The target was 2-amino-4-hydroxy-6-hydroxymethyldihydropteridine pyrophosphokinase from Corallincola.

Target sequence: MSSYYLCSIGSNIDPELHVEQVITELVTRFGRVTLSPFIYTDPVGIASQRRFLNALFWFNTAQPEGAVKAQFNALEKSHGRDRSDSERSVKDRTLDLDIIAVSATPQFEAPSESYLQPIVQSLFADQALPVGVEFAELNVAGLKLGNRATAVDLDPTTRHISISD

Starting minibinder: DSDEFWRRRRRAQIPLQLFMAARGVSAEEAREAIAELFERMEEIRERGGSDEDYQRLLQEFERRFENR

Predicted structure:
């Protein structure tokens, strides 16, 4: 049985570097990953003046939620995050990966969190960002992305990462 | 119940921030709008409202910023 995972990704320490690297790692581990635009946001309620780079992403996997969470924790750790810090919610992060919702269907984008559906569908719509919105131009395996919703995939024959429909 | 409410609030934070930023809303305006939204979610919880009430509220919120 497979499930659809809606997740968030964030970083405010060398965020382009960490995000570019982890997108490759996510696709390698889970296959096709669909990403929202990557948008810089200002910090709120913390001392740091560093901007966060945030996005949502989703993928489908037969792996159970505990295994997905363990892999997110492992990725955060390999990117240098210290999860034992009691102030982690208000401090700088090299990489922050969270599961937002788990669903049986792809229309979901958050069916177990159905109240979020309008917001999530808006973020994954194929729409240009308005003038003035600061988005990241990311380079993932030689492919440019970040300014719109993008599906990234692993070619099972060549093992190359590519943008897919 | 109370645990469900706090889970909903916590899980909504990043999606709402991204939605607002994608529409060019300033961080300050976004913070204020999200705080107002969470107050209305608490009102729904207090009257024993349903998941449909929360979804309707978020639909209204999404439409408020649709053309920003």
């Amino acid at each position: 049985m497979s499930s659809y995972y809606l997740c968030s990704i964030g970083s405010n320490i060398d965020p382009e570097l960490h995000v570019e690297q982890v997108i490759t790692e996510l696709v390698t581990r889970f296959g096709r990953v669909t990403l929202s635009p990557f948008i810089y946001t200002d910090p709120v309620g913390i001392a740091s003046q560093r901007r966060f780079l945030n996005a949502l992403f989703w993928f489908n996997t037969a792996q159970p939620e505990g295994a997905v969470k363990a892999q997110f924790n492992a990725l955060e750790k390999s990117h240098g995050r210290d999860r034992s810090d009691s102030e982690r919610s208000v401090k700088d992060r090299t990489l922050d990966l969270d599961i937002i919702a788990v669903s049986a269907t792809p229309q979901f984008e958050a069916p177990s969190e159905s109240y979020l559906q309008p917001i999530v569908q808006s973020l994954f719509a194929d729409q240009a960002l308005p003038v003035g919105v600061e988005f990241a131009e990311l380079n993932v395996a030689g492919l440019k992305l970040g300014n719109r919703a993008t599906a990234v995939d692993l070619d099972p024959t060549t093992r190359h990462i590519s943008i897919s429909d | 119940d109370s645990d469900e409410f706090w889970r909903r609030r916590r899980r909504a934070q990043i999606p709402l921030q991204l939605f607002m930023a994608a529409r060019g809303v300033s961080a300050e305006e976004a913070r204020e709008a999200i705080a107002e939204l969470f107050e209305r979610m608490e009102e729904i919880r207090e009257r024993g409202g349903s998941d449909e009430d929360y979804q309707r509220l978020l639909q209204e919120f999404e439409r408020r910023f649709e053309n920003r």

All structures and outcomes below were computed, and none rests on a binding measurement.

## Mutant 1: L18F

Leu18, in the binder's first helix, packed against target Asn54, Ala55, Leu56 and Leu123. L18F was predicted to impair binding severely. The ring reached target Ile39 but left Leu56, and the binder shifted, gaining some contacts while losing others with target Ile100, Ile119 and Ser122. Phenylalanine was probably too bulky for this site.

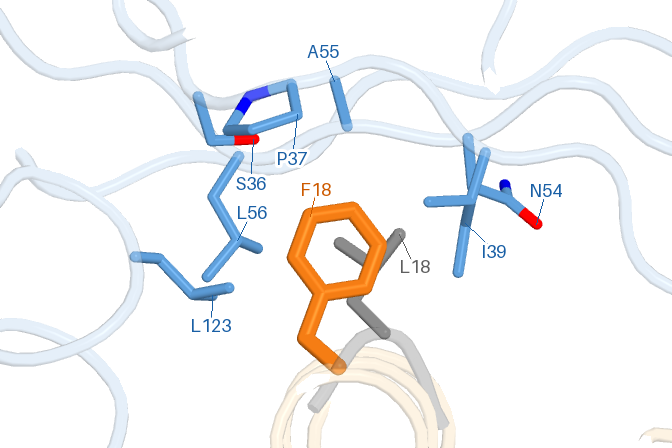
L18F near target Ile39, Asn54, Ala55, Leu56 and Leu123, with the old side chain gray, the new one orange and target residues blue. In every panel, a dashed line is a polar contact in that particular model; the text counts only contacts that most of the models share.

## Mutant 2: D51E/Q55L

In the binder's third helix, Asp51 had no stable target contact, while Gln55 lay against target Ser114 and Tyr115. D51E/Q55L came out ahead in the prediction and became the baseline. Glu51 also made no lasting contact, Leu55 rested on target Ser112, and binder Gln17 gained a hydrogen bond to the backbone of target Asp42. A nonpolar side chain may suit position 55, but neither edit was tested alone.

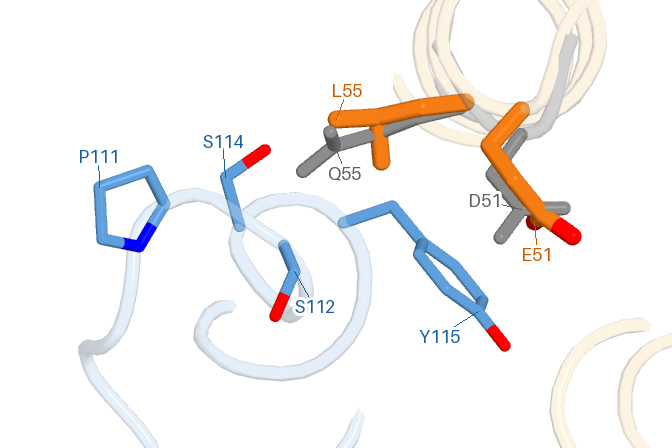
D51E/Q55L near target Ser112, Ser114 and Tyr115, with the old binder laid onto the new pose.

## Mutant 3: R23L

Binder Arg23, in the first helix, only grazed target Ser122 and Pro130. With R23L, predicted affinity was far lower. Leu23 made no persistent contact. Arginine's reach or charge may have mattered, but such light contacts did not explain so large a loss.

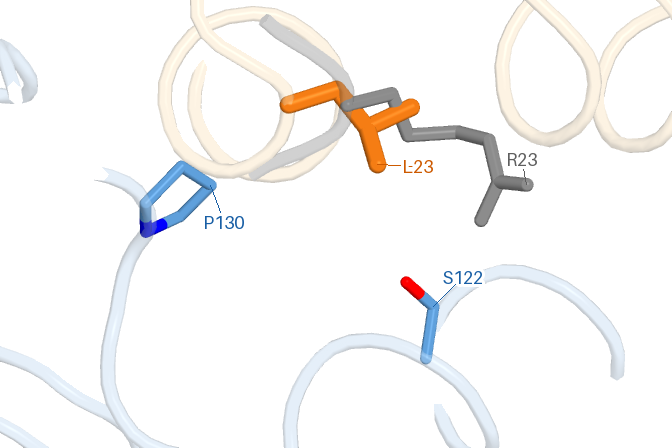
R23L beside target Ser122 and Pro130.

## Mutant 4: I14M/I34V

Binder Ile14, in the first helix, touched target Ser8 and Asn54, and Ile34, in the second, touched target Val44. I14M/I34V was predicted to bind worse. The binder adopted a different pose, with Val34 still on Val44 and Met14 against target Ile39, Thr41, Asn54, Ala55 and Ile119. The longer methionine may have favored a poorer orientation, although its effect could not be separated from valine's.

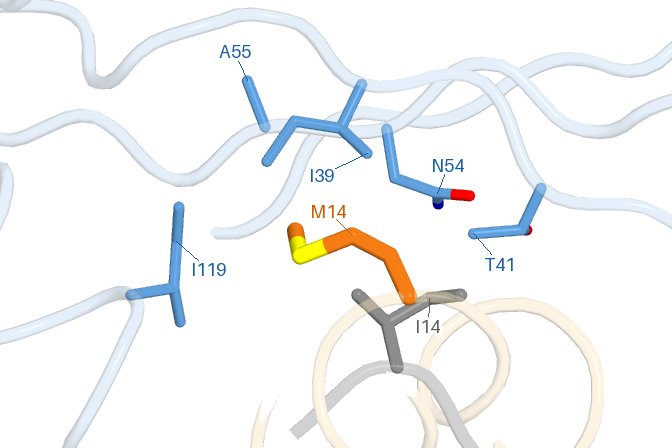
I14M near target Ile39, Thr41, Asn54, Ala55 and Ile119, with the old binder laid onto the new pose.

## Mutant 5: L55E

Binder Leu55 rested on target Ser112. L55E came out behind the baseline in the prediction. Glu55 hydrogen-bonded to target Ser114 and packed against Tyr115. Binder Arg11 gained a backbone partner in target Ile100, while binder Gln17 lost its bond to target Asp42. The cost of partly burying a charge may have outweighed the new hydrogen bonds.

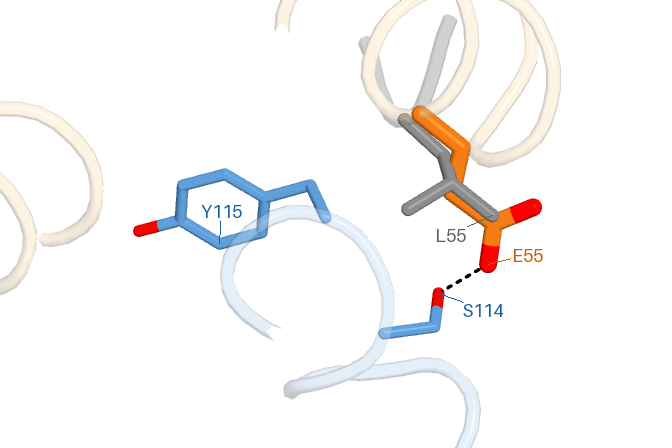
L55E beside target Ser114 and Tyr115, with the old binder laid onto the new pose.

## Mutant 6: F38W

Phe38, in the binder's second helix, lay against target Val44. F38W left predicted affinity essentially unchanged, and the edit was not kept. Trp38 retained Val44 and added target Gly45, suggesting that this loop had room for a larger ring but little to offer it.

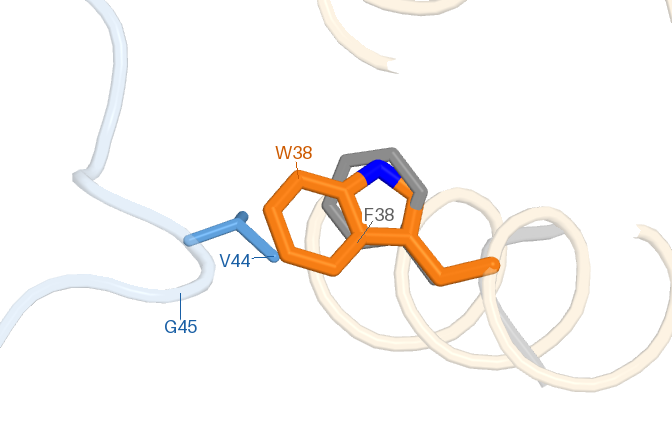
F38W beside target Val44 and Gly45.

## Mutant 7: L18V

In the baseline, binder Leu18 sat among target Ile39, Asn54, Ala55, Leu56 and Leu123. The L18V mutant was predicted to bind far worse. It could not be placed reliably on the target. Valine is shorter and branches next to the backbone, so together with L18F the result suggested a site closely matched to leucine's size and shape.

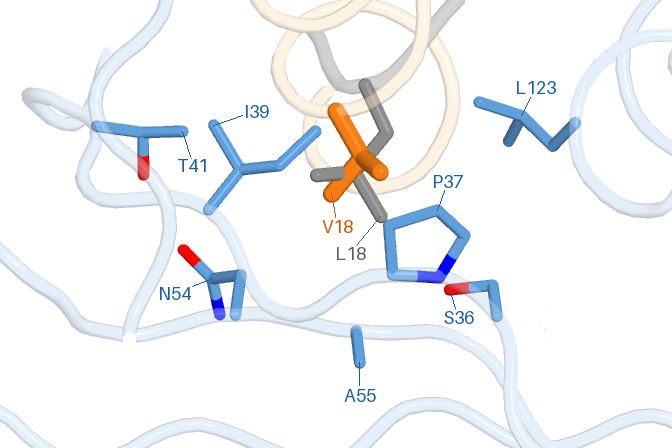
L18V with target Ile39, Asn54, Ala55 and Leu123.

## Mutant 8: A21K

Ala21, in the binder's first helix, packed against target Ile39. Predicted affinity fell sharply with A21K. The binder moved, and Lys21 merely brushed target Tyr40. A long, charged side chain probably could not fit where a methyl group had met a hydrophobic strand residue.

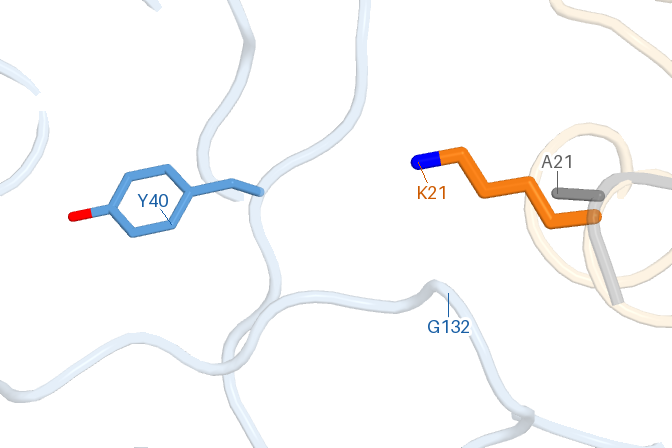
A21K near target Tyr40 and Gly132, with the old binder laid onto the new pose.

## Mutant 9: R9D

Arg9, in the binder's first helix, made only glancing contact with target Gly45. R9D came out far behind in the prediction. Asp9 found no stable partner, and the binder shifted, losing the Gln17 bond to target Asp42 and the Glu62 contact with target Pro118. Charge reversal near acidic target residues, or aspartate's weak helix propensity, may have contributed; the direct contacts offered no explanation.

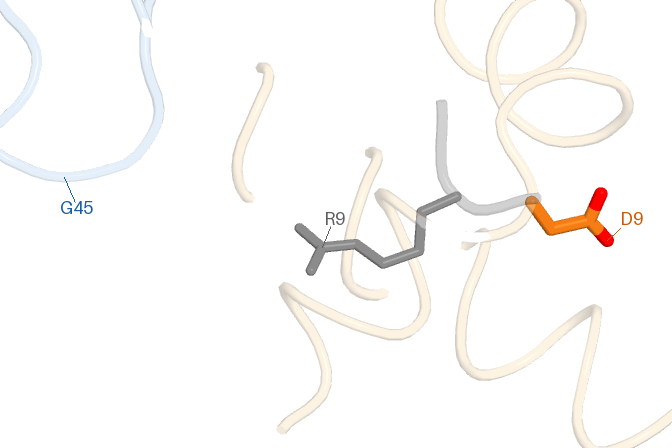
R9D near target Gly45.

## Mutant 10: A22L

Binder Ala22, in the first helix, lightly touched target Ser122, Leu123, Leu129 and Pro130. A22L was predicted to impair binding greatly. Leu22 packed against target Ile39, Leu123 and Phe135, and binder Met41 reached target Tyr115. Despite these hydrophobic contacts, the added bulk probably kept the helix from seating well.

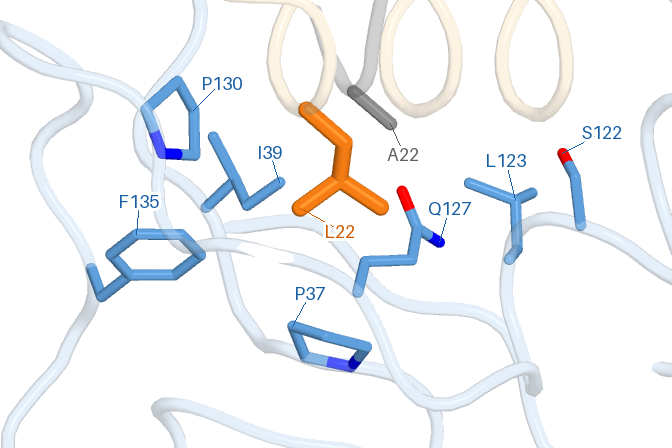
A22L among target Ile39, Ser122, Leu123, Pro130 and Phe135.

## Mutant 11: P15L

Pro15, within the binder's first helix, contacted target Leu56, Ile100, Leu116 and Ile119. P15L was predicted to improve binding and was carried forward as the new baseline. Leu15 kept the same partners, but the pose shifted. Binder Arg10 and Arg11 formed salt bridges with target Asp96 and Asp98, respectively, and binder Trp6 met target Arg88, while binder Leu16 left target Ile119. Proline lacks the backbone NH needed for helical hydrogen bonding, so leucine may have regularized the helix as well as filling the hydrophobic patch.

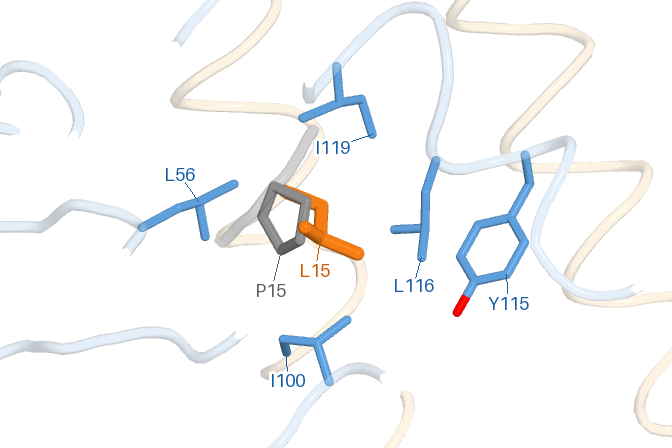
P15L among target Leu56, Ile100, Leu116 and Ile119.

## Mutant 12: L15M

Binder Leu15 lay against target Leu56, Ile100, Leu116 and Ile119. The L15M mutant was predicted to bind about as well, so leucine stayed. Met15 retained only Ile100 and Ile119, and binder Trp6 lost target Arg88. Both leucine and methionine are hydrophobic and favor helices, which may have mattered more than the exact contacts.

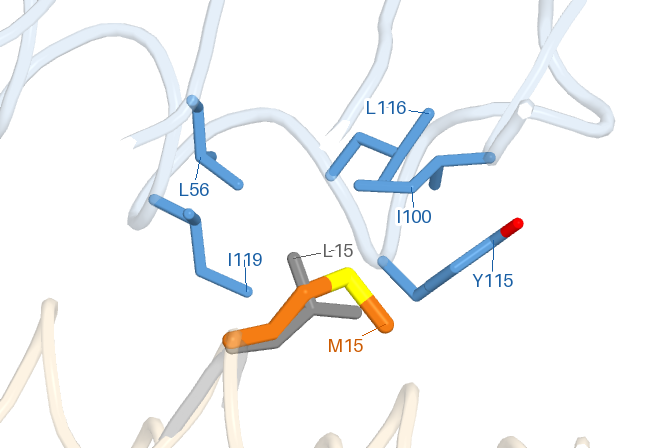
L15M among target Leu56, Ile100, Leu116 and Ile119.

## Mutant 13: W6F

Trp6, early in the binder's first helix, packed against target Arg88. W6F made no appreciable difference to predicted affinity and was not adopted. Phe6 had no lasting contact, and binder Arg10 no longer sat near the like charge of target Arg81. Either the tryptophan contact was worth little, or reduced repulsion offset its loss.

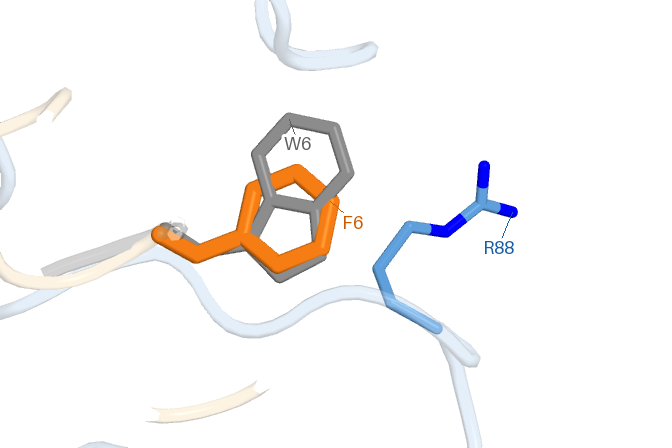
W6F near target Arg88.

## Mutant 14: Q17N/E62D

Binder Gln17, in the first helix, touched target Thr41 and hydrogen-bonded to the Asp42 backbone; binder Glu62, in the third, touched target Ile119. Predicted affinity was lower for Q17N/E62D. Asn17 kept Thr41 but lost the bond, while Asp62 contacted both Pro118 and Ile119. Binder Gln13 gained a bond to the backbone of target Val44, and binder Trp6 left target Arg88. Asparagine may have been too short to reach Asp42, though either edit could have caused the decline.

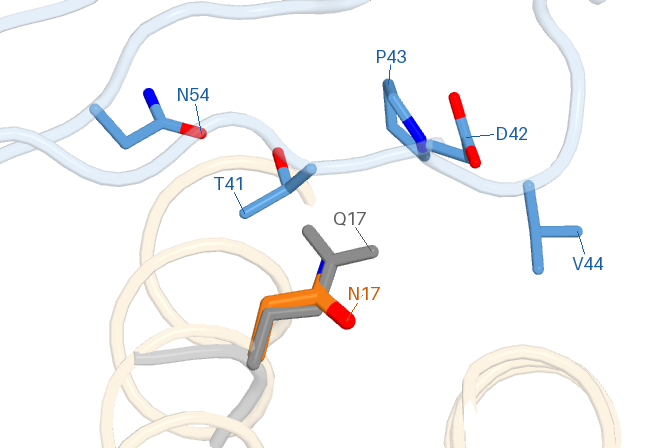
Q17N near target Thr41, Asp42 and Val44.

## Mutant 15: R9E/L55R

Binder Arg9 grazed target Gly45, and binder Leu55 now lay on target Tyr115. R9E/L55R was predicted to bind much worse. Glu9 had no stable partner, Arg55 touched target Ser114 instead, and the displaced binder lost contacts with target Arg88 and Ile100. The result echoed R9D and L55E, suggesting that an acid at 9 and a charge at 55 were both unfavorable, but their shares were unresolved.

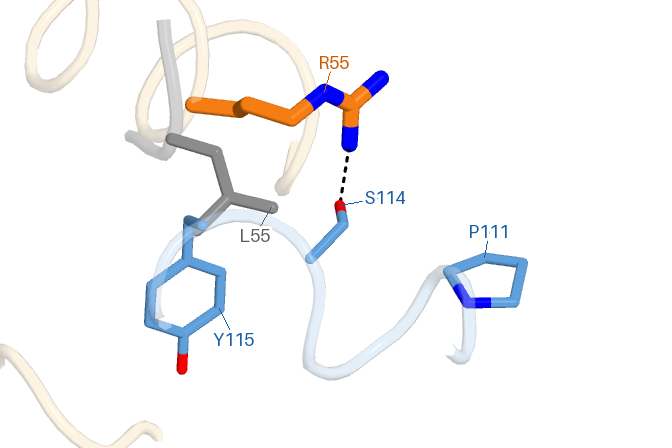
L55R near target Ser114 and Tyr115, with the old binder laid onto the new pose.

## Mutant 16: R31H

Arg31, in the binder's second helix, formed a salt bridge with target Asp42. R31H came out level in the prediction, and the baseline stood. His31 packed against target Val44 instead, and binder Arg10 moved away from target Arg81. The salt bridge appeared replaceable, perhaps because water weakens charge pairs at a surface loop.

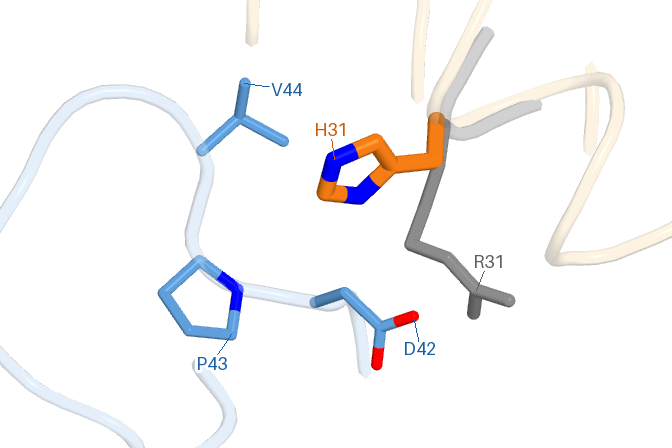
R31H beside target Asp42, Pro43 and Val44.

## Mutant 17: E62M

Binder Glu62 rested against target Ile119. E62M was predicted neither to improve nor to impair binding noticeably and was set aside. Met62 touched target Tyr115 as well. Elsewhere, binder Asp3 paired with target Arg88, binder Trp6 moved to target Ser89, and binder Arg10 packed against target Arg93. Position 62 apparently did not need its charge.

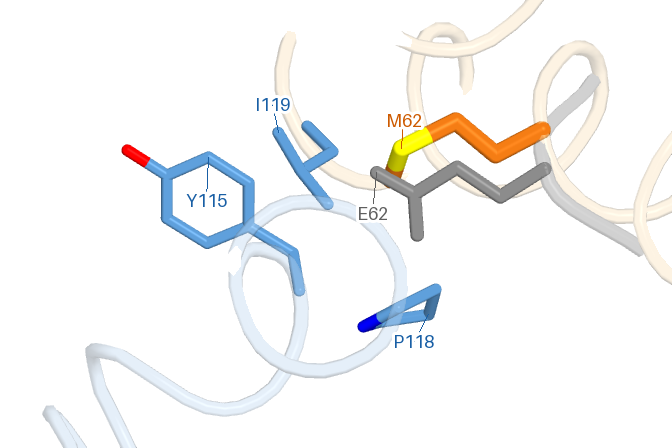
E62M beside target Tyr115, Pro118 and Ile119.

## Mutant 18: R31N/F38E

Binder Arg31 paired with target Asp42, and binder Phe38 touched target Val44. With R31N/F38E, predicted affinity stayed about the same, and neither edit was kept. Asn31 hydrogen-bonded to Asp42 and touched Val44, Glu38 only skimmed the loop, and binder Arg10 again left target Arg81. As R31H and F38W had suggested, these positions seemed tolerant.

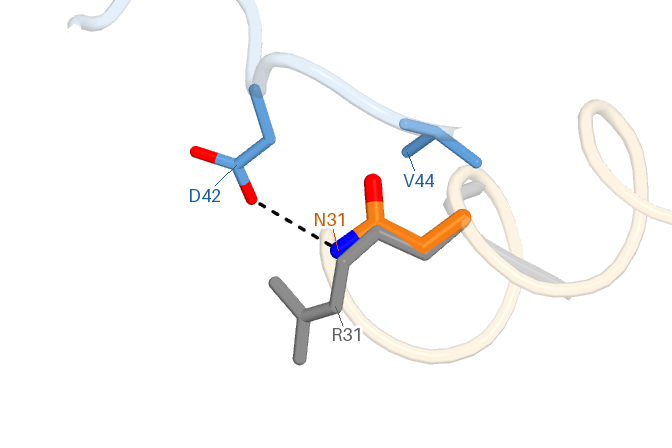
R31N beside target Asp42 and Val44.

## Final design

The best design was mutant 11, carrying P15L/D51E/Q55L. It was predicted to bind far better than the starting minibinder, with a confidently modelled interface.

Final sequence: DSDEFWRRRRRAQILLQLFMAARGVSAEEAREAIAELFERMEEIRERGGSEEDYLRLLQEFERRFENR

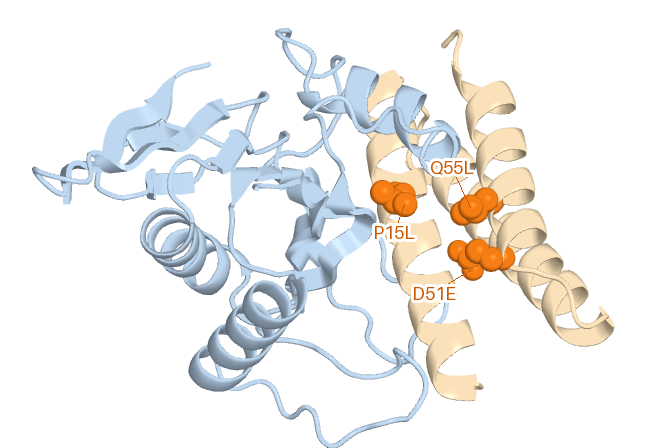
The final complex, with the target pale blue, the binder pale orange and side chains that differ from the start as orange spheres.

## What the predictions favored

The binder's first helix carried most of the interface. The predictions favored leucine or methionine at 15, facing the target's hydrophobic patch around Ile100 and Ile119, leucine at 18 against target Leu56 and Leu123, and small alanines at 21 and 22. Around this core, binder Arg10 and Arg11 paired with target Asp96 and Asp98, and binder Phe19 lay on the target helix at Ile119, though none of the three was varied. On paired-edit evidence only, isoleucine at 14 and glutamine at 17 were worth keeping. In the third helix, leucine was preferred at 55, beside target Tyr115. Binder positions 6, 31, 38 and 62 accepted some substitutions without gain.

The predictions argued against proline at 15, a larger or smaller residue at 18, bulk at 21 or 22, and charge at 55. They also favored retaining binder Arg9 and Arg23, despite their sparse contacts. Extra contacts alone did not raise predicted affinity; what seemed to count was a first helix that sat closely on the target.